Interviewer: The starting design is a 78-residue minibinder: SNYAEYNYARYLLYTLEYFYELNPNPEEVKVIKKKDEVTFEGKNAKLTMTREQLRKLLEFDEAPEYIKEIIREALKDQ

Its target is bacteriophage lambda head decoration protein D, from Burkholderiaceae: MAFQTTVRADMAFGVPGELFTDGPVRAAPWTLVSSKPNVIGHAYTLAGDGVAQVGGTGQFVGILVHPKHYASYGAAAGTLTPTMELPNQSIGELLTMGEIVVSLPAATDVGYAVIYDTSTGALSTIEEDSEVPSGSVEVPNALVSRYLSTGAGLAVITLTN

Backbone model:
Amino acid sequence: MAFQTTVRADMAFGVPGELFTDGPVRAAPWTLVSSKPNVIGHAYTLAGDGVAQVGGTGQFVGILVHPKHYASYGAAAGTLTPTMELPNQSIGELLTMGEIVVSLPAATDVGYAVIYDTSTGALSTIEEDSEVPSGSVEVPNALVSRYLSTGAGLAVITLTN
Amino acid sequence: SNYAEYNYARYLLYTLEYFYELNPNPEEVKVIKKKDEVTFEGKNAKLTMTREQLRKLLEFDEAPEYIKEIIREALKDQ
């Protein structure tokens, strides 16, 4: 039996923004122009013709994708992942349909609804019958589809837009 | 020997390698050093990693030597 120094639910789905499926995927290129950092794995809304901004209250246009070159399984729960951001005027792939790895700030569960902070686009979740907190907006047609941790950490969400 | 630790180190490696795929001219990358984290700032992306993450990657046998040299320089307090 492998030695375990702490009790935790260890898992690795990838890094935030990494696609987690070999099924149908719809992601489109958008020019990113935001007043806050264009963080990979955050939510984006329409800001102009072919232009998206991180966060916001307008039309949801996707989650910023990390390239799918390095997917694997197994990691310590609660371990922080690197944060990558793209400069304004970059082209980012924004996912509207598929499964994607995201970093969540608190405990969640399969079937929870996905919300984003309107200032930063940072993702979190709520139970499906809960009211959306002030300062957040629901990601349309999204839910937590995989979660093996007991606290903050990585999860997979499924988008069906 | 822990498979979870191995996979985490691979993700750290792939993330830093991807940053340099986006920013292939290392002379144009600024390394911004803070107490607990280091930011690699290039024209095409900005990547923030904790010092602990960088140390873990430095100890990873599969990391190429050029990656290890980047990390050693990033961890210098100068």

How does the binder sit?

Designer: Its first helix lies across target Val15, Tyr70 and Pro82, with binder Tyr18 against target His66, Pro67 and Met84. Its third strand pairs with the backbone of target Thr83 and Glu85. All structures and binding effects here are computed, and none has been tested experimentally.

Interviewer: Consider the first step, Y11I+L22V+N44R+K46M. On the binder's first helix, Tyr11 touches target Val15 and Leu22 grazes Met84. Binder loop residue Asn44 brushes target Leu86 and Pro87, while strand residue Lys46 pairs with target Glu85. Does this raise, lower or preserve predicted binding?

Designer: It raises it greatly, making this the incumbent, the best design so far and the base for further changes. Ile11 meets target Phe13 and Gly14, and Val22 has no steady contact. Arg44 and Met46 keep their predecessors' partners. Binder Asn7 and Arg10 now reach target Phe13, and binder Ala4 reaches target Ala76. The smaller residue at 11 may let the helix settle closer, but this step isolates no single change.

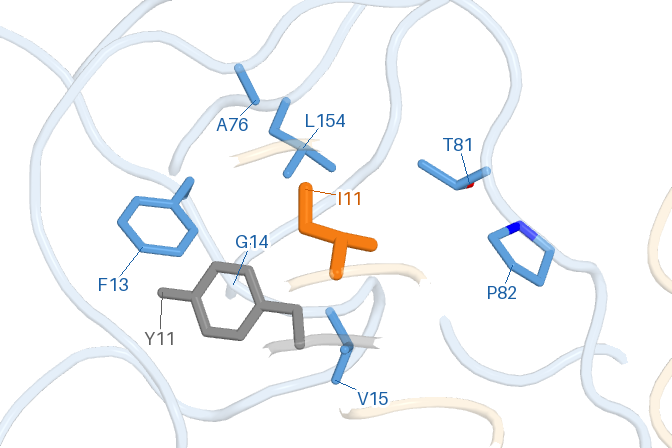
Y11I, with the old side chain gray, the new one orange, and target residues including Phe13, Gly14 and Val15 blue. In every panel, a dashed line is a polar contact in that particular model; the description keeps to bonds found in a majority of the models.

Interviewer: M49V alters a third-strand methionine resting on target Pro82. Is the variant predicted to be stronger or weaker than the incumbent?

Designer: Much weaker. No reliable bound arrangement emerges. Valine may be too short to cover the proline ring as the flexible methionine does.

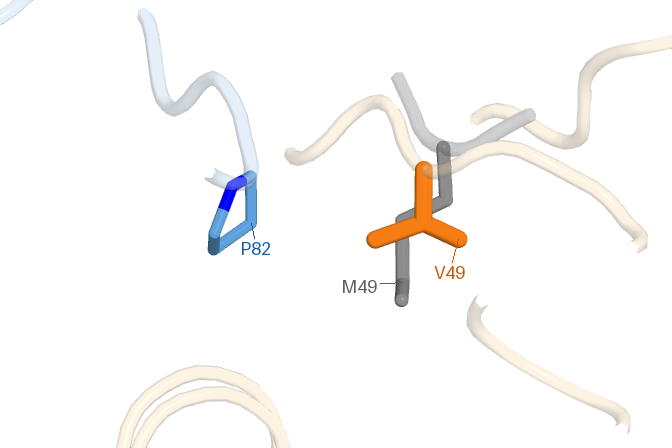
M49V beside target Pro82.

Interviewer: Binder Asn7 touches target Phe13, Ala75 and Ala76, and hydrogen-bonds to the Ala75 backbone. Is modelled binding lower or higher after N7Y?

Designer: Far lower. Tyr7 retains only target Phe13, and binder Ala4 loses its hold on target Ala77. A small amide probably suits this loop's exposed backbone better than a bulky ring.

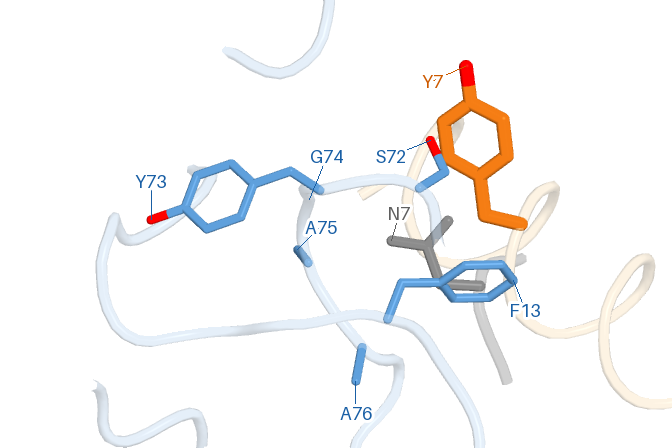
N7Y near target Phe13, Ala75 and Ala76.

Interviewer: Take L47R, where the third strand's leucine lies against target Met84. What happens to predicted binding?

Designer: It falls sharply, and the binder has no dependable placement. The likely cause is a charge introduced where two nonpolar side chains meet.

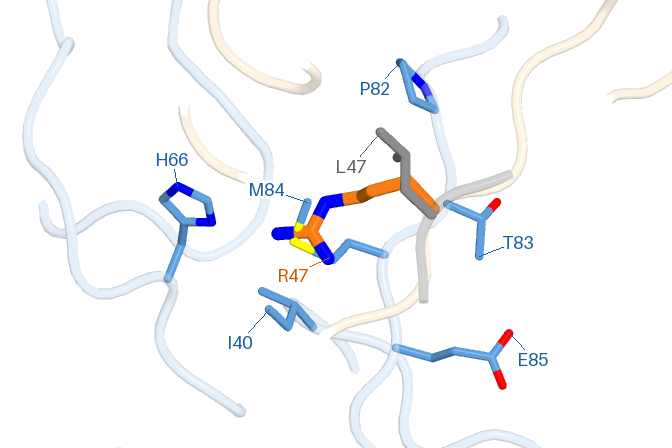
L47R laid onto the incumbent's pose, near target His66, Pro82 and Met84.

Interviewer: I11Y restores the original tyrosine where isoleucine touches target Phe13 and Gly14. Should we expect a stronger binder or a weaker one?

Designer: A much weaker one. Tyr11 reaches target Val15, Pro16, Ala75, Thr81 and Pro82, but binder Asn7, Tyr8 and Arg10 lose target Ala76, Ala77 and Phe13, respectively. The ring seems to gain its contacts at its neighbours' expense. Because the change comes alone, it shows that Ile11 matters in this design.

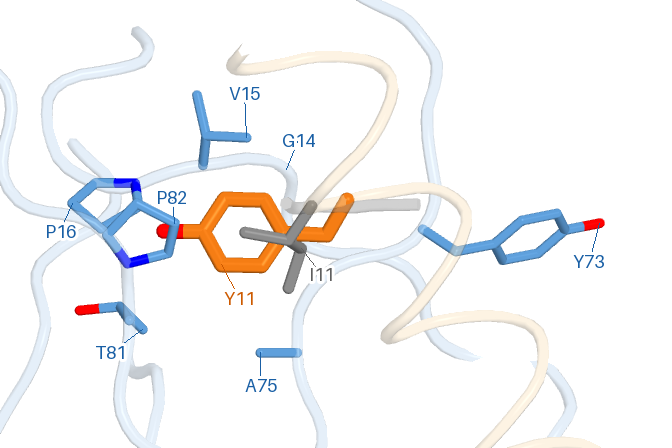
I11Y among target Val15, Pro16, Ala75, Thr81 and Pro82.

Interviewer: Binder Thr48 pairs backbone to backbone with target Thr83. Is computed binding lower or higher after T48Y?

Designer: Much lower. Tyr48 keeps the pairing, lies against target Thr83 and Glu85, and hydrogen-bonds to the latter. Yet binder Ala4 loses target Ala76, while binder Asn7 and Arg10 lose target Phe13. Extra bulk on the strand may disturb how the helix sits.

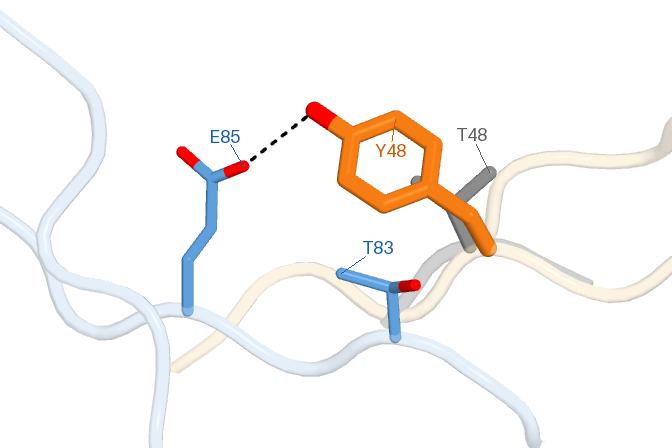
T48Y beside target Thr83 and Glu85.

Interviewer: Consider A4Y+R10Q+I11Y+M46K. Binder Ala4 touches target Ala76 and shares a backbone hydrogen bond with Ala77. Binder Arg10 and Ile11 meet target Phe13, and Met46 pairs with target Glu85. Does predicted binding rise, fall or hold?

Designer: It falls a long way, and the binder shifts. Tyr4 moves to target Val7 and Arg8, Gln10 only skims target Tyr73, and Tyr11 again sits around target Val15 and Pro82. Lys46 keeps the pairing. Tyr11 is harmful alone and could explain the loss, leaving the other changes' shares unknown.

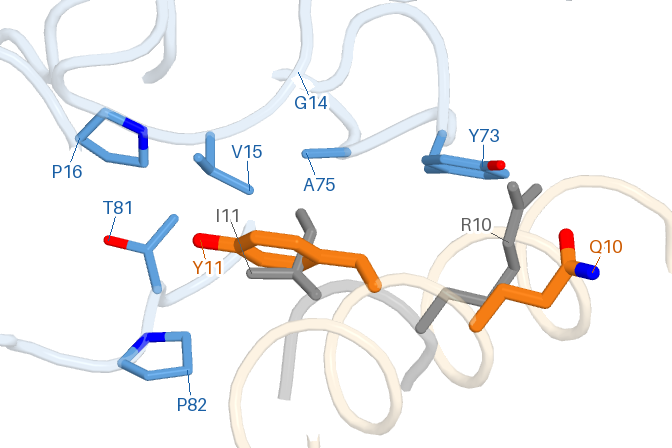
I11Y and R10Q with target Val15, Pro16, Tyr73 and Pro82.

Interviewer: Binder Tyr8 lies along target Ala77, Gly78 and Leu80, hydrogen-bonding to the Leu80 backbone. Is Y8I modelled as stronger or weaker?

Designer: Far weaker. Ile8 touches only target Ala76, and binder Ala4 comes off that loop. Isoleucine has neither tyrosine's reach nor its hydroxyl, which probably explains the loss.

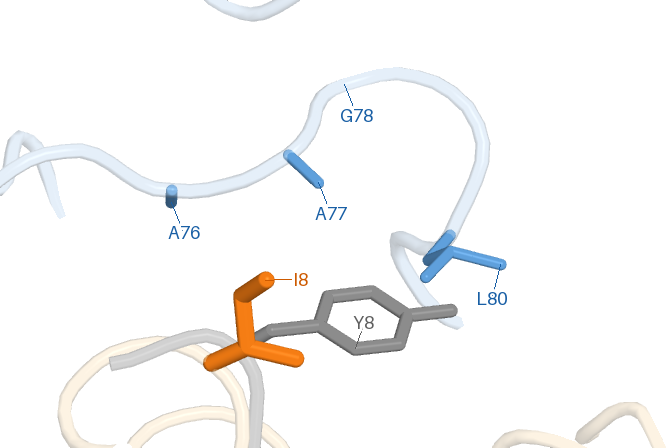
Y8I with target Ala76, Ala77, Gly78 and Leu80.

Interviewer: Next is E5F+N7S+K43R+A45I. Binder Glu5 touches target Ala77, and Asn7 bonds to target Ala75. In the binder's loop, Lys43 grazes target Pro87 and Ala45 meets target Met84. Is expected binding lower or higher?

Designer: Far lower. Phe5 finds no steady partner, Ser7 touches only target Gly74, and Arg43 still grazes target Pro87. Ile45 adds target Leu86, but binder Ala4 loses target Ala76 and Ala77. A loosened start to the helix may be responsible, though no one change can be blamed.

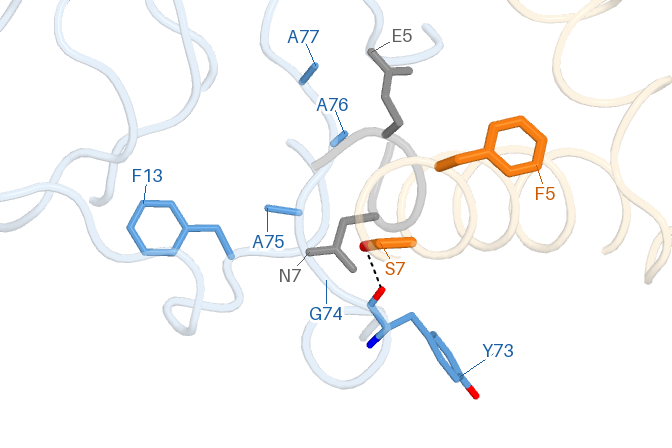
N7S and E5F near target Phe13, Gly74, Ala75 and Ala77.

Interviewer: Take E5Y+I11Y+T15Y+A74L. Binder Glu5 meets target Ala77, Ile11 meets target Phe13 and Gly14, and Thr15 meets target Pro82. Ala74, in the binder's third helix, has no steady contact. How does predicted binding respond?

Designer: It drops steeply. Tyr11 touches target Val15 and Tyr70, while Tyr15 spans target Val15, Pro82 and Met84. Neither Tyr5 nor Leu74 engages steadily, and binder Ala4 again leaves its target loop. The rings at 11 and 15 may crowd the interface, but their effects are not separated.

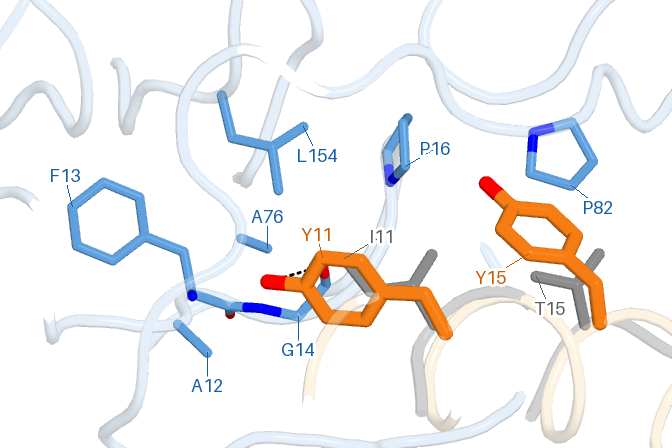
I11Y and T15Y with target Phe13, Gly14 and Pro82.

Interviewer: F19P replaces a first-helix phenylalanine that only brushes target Met84. Is the prediction stronger or weaker binding?

Designer: Much weaker, with no trustworthy complex. That slight contact hardly explains it. Proline lacks the backbone hydrogen that helical bonding needs, so it probably distorts the helix.

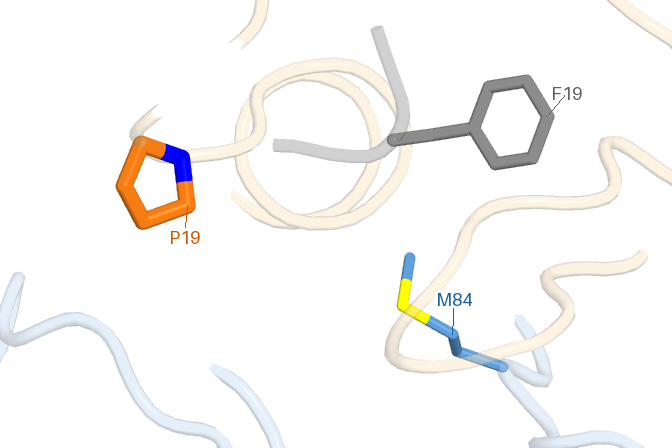
F19P laid onto the incumbent's pose, beside target Met84.

Interviewer: Now N7I+Y8L+Y14M+L47D. Binder Asn7 and Tyr8 bond to the target backbone at Ala75 and Leu80, while binder Tyr14 and Leu47 rest on target Tyr70 and Met84. Is modelled binding lower or higher?

Designer: Far lower, and the placement is too uncertain to assign contacts. Losing hydrogen-bonding side chains, removing an aromatic pairing and putting a charge beside target Met84 could all contribute.

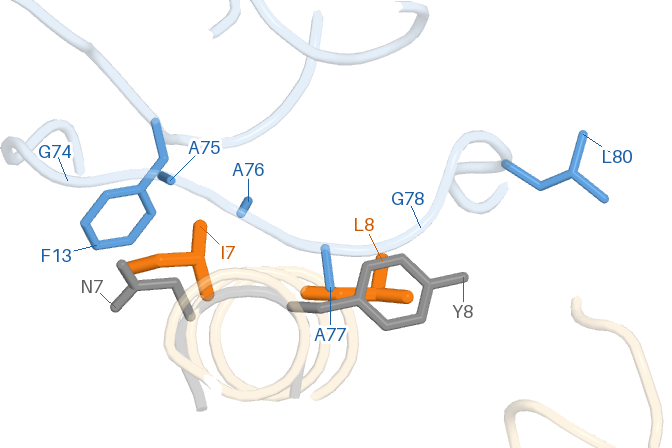
N7I and Y8L laid onto the incumbent's pose, near target Phe13, Ala75 and Leu80.

Interviewer: Consider A4Y+N7F+I11Y+E37K. Binder Ala4 and Asn7 hold the target loop from Ala75 to Ala77, and Ile11 meets target Phe13 and Gly14. Glu37, on the binder's second strand, has no steady target partner. Is predicted binding raised, lowered or preserved?

Designer: Greatly lowered. Tyr4 keeps only target Ala76, Phe7 turns to target Tyr73, and Tyr11 returns to the patch around target Val15 and Pro82. Lys37 stays unengaged. Binder Tyr8 and Arg10 also lose contacts, suggesting too much bulk on this helix face, though Tyr11 alone might suffice.

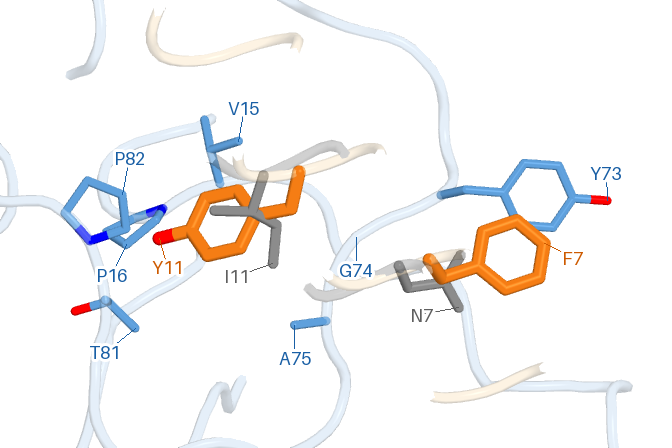
I11Y and N7F with target Val15, Tyr73, Ala75 and Pro82.

Interviewer: Binder Met46 lies against target Glu85 and pairs with its backbone. Is M46I expected to be stronger or weaker than the incumbent?

Designer: Stronger, and it becomes the new incumbent. Ile46 keeps the same contacts, and binder Arg10 gains a hydrogen bond to target Ser72. The local contacts don't explain the gain, but beta-branched residues favor strands, so isoleucine may steady the pairing.

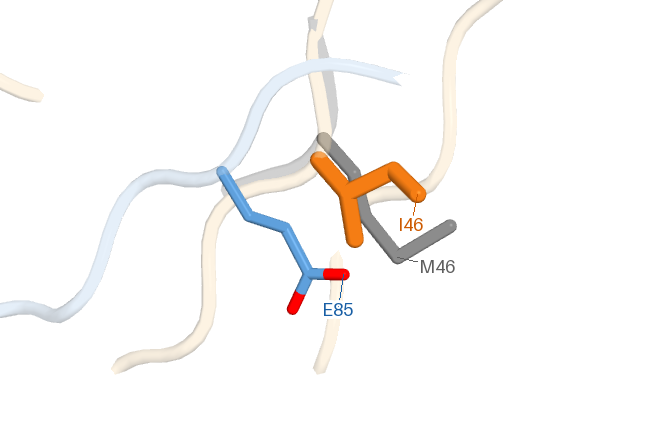
M46I beside target Glu85.

Interviewer: Next is N7E+L12F+I46V+M49E. Binder Asn7 bonds to target Ala75, Leu12 and Met49 both touch target Pro82, and Ile46 pairs with target Glu85. Is computed binding lower or higher?

Designer: Much lower, with no convincing bound arrangement. Charge and added bulk around target Pro82 are plausible causes, as is losing binder Asn7. The conservative Val46 cannot be judged in this company.

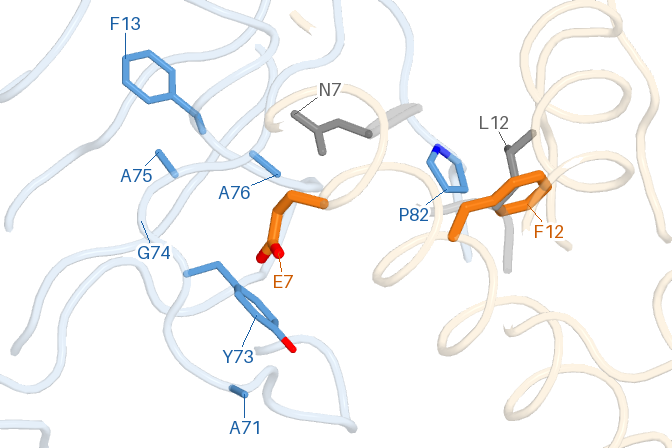
N7E and L12F near target Phe13, Ala75 and Pro82.

Interviewer: Take R44E, which reverses the charge of a binder loop residue skimming target Leu86 and Pro87. Does it raise, lower or preserve predicted binding?

Designer: It roughly preserves it, so the incumbent keeps Arg44. Glu44 makes the same glancing contacts, suggesting that charge matters little at this edge.

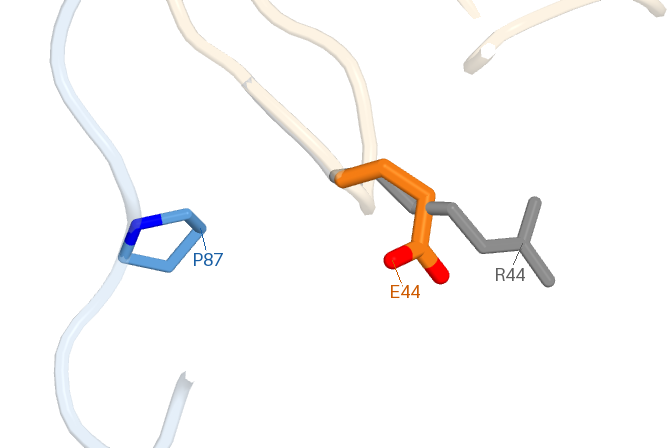
R44E beside target Pro87.

Interviewer: Which design is best overall?

Designer: The one carrying Y11I+L22V+N44R+K46I, predicted to bind far better than the start, with a confidently modelled interface: SNYAEYNYARILLYTLEYFYEVNPNPEEVKVIKKKDEVTFEGKRAILTMTREQLRKLLEFDEAPEYIKEIIREALKDQ

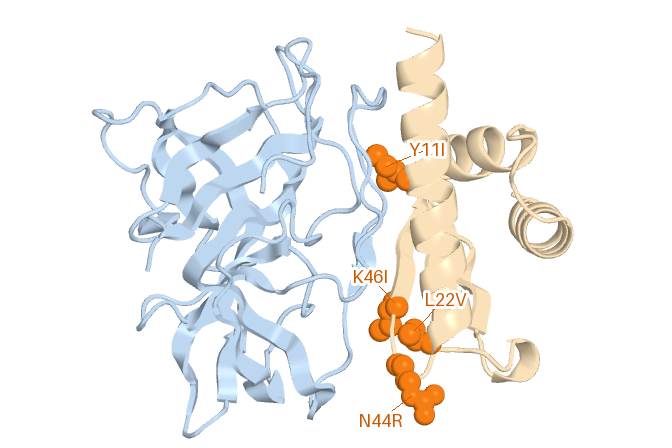
The whole final complex, with the target pale blue, the binder pale orange and side chains that differ from the start as orange spheres.

Interviewer: What does this target want from a binder?

Designer: The predictions favor a helix fitted closely against target Phe13 and the loop from Ala75 to Leu80. On the binder, that means compact, nonpolar Ile11, with Asn7 and Tyr8 hydrogen-bonding to the target backbone. Single changes support each of these. Small Ala4 and long Arg10 also contribute contacts, though neither is changed alone. Further along, binder Tyr14 meets target Tyr70, binder Tyr18 covers target His66 through Lys68, and binder Glu21 forms a salt bridge with target Lys68.

They also favor a strand paired with target Thr83 and Glu85, using beta-branched Ile46 and Thr48, with hydrophobic Leu47 on target Met84 and long, nonpolar Met49 on target Pro82. They argue against large rings at binder positions 7, 11 and 48, charge at 47, shorter side chains at 8 and 49, and proline within the helix. A side chain that gains contacts can still weaken predicted binding when others lose theirs.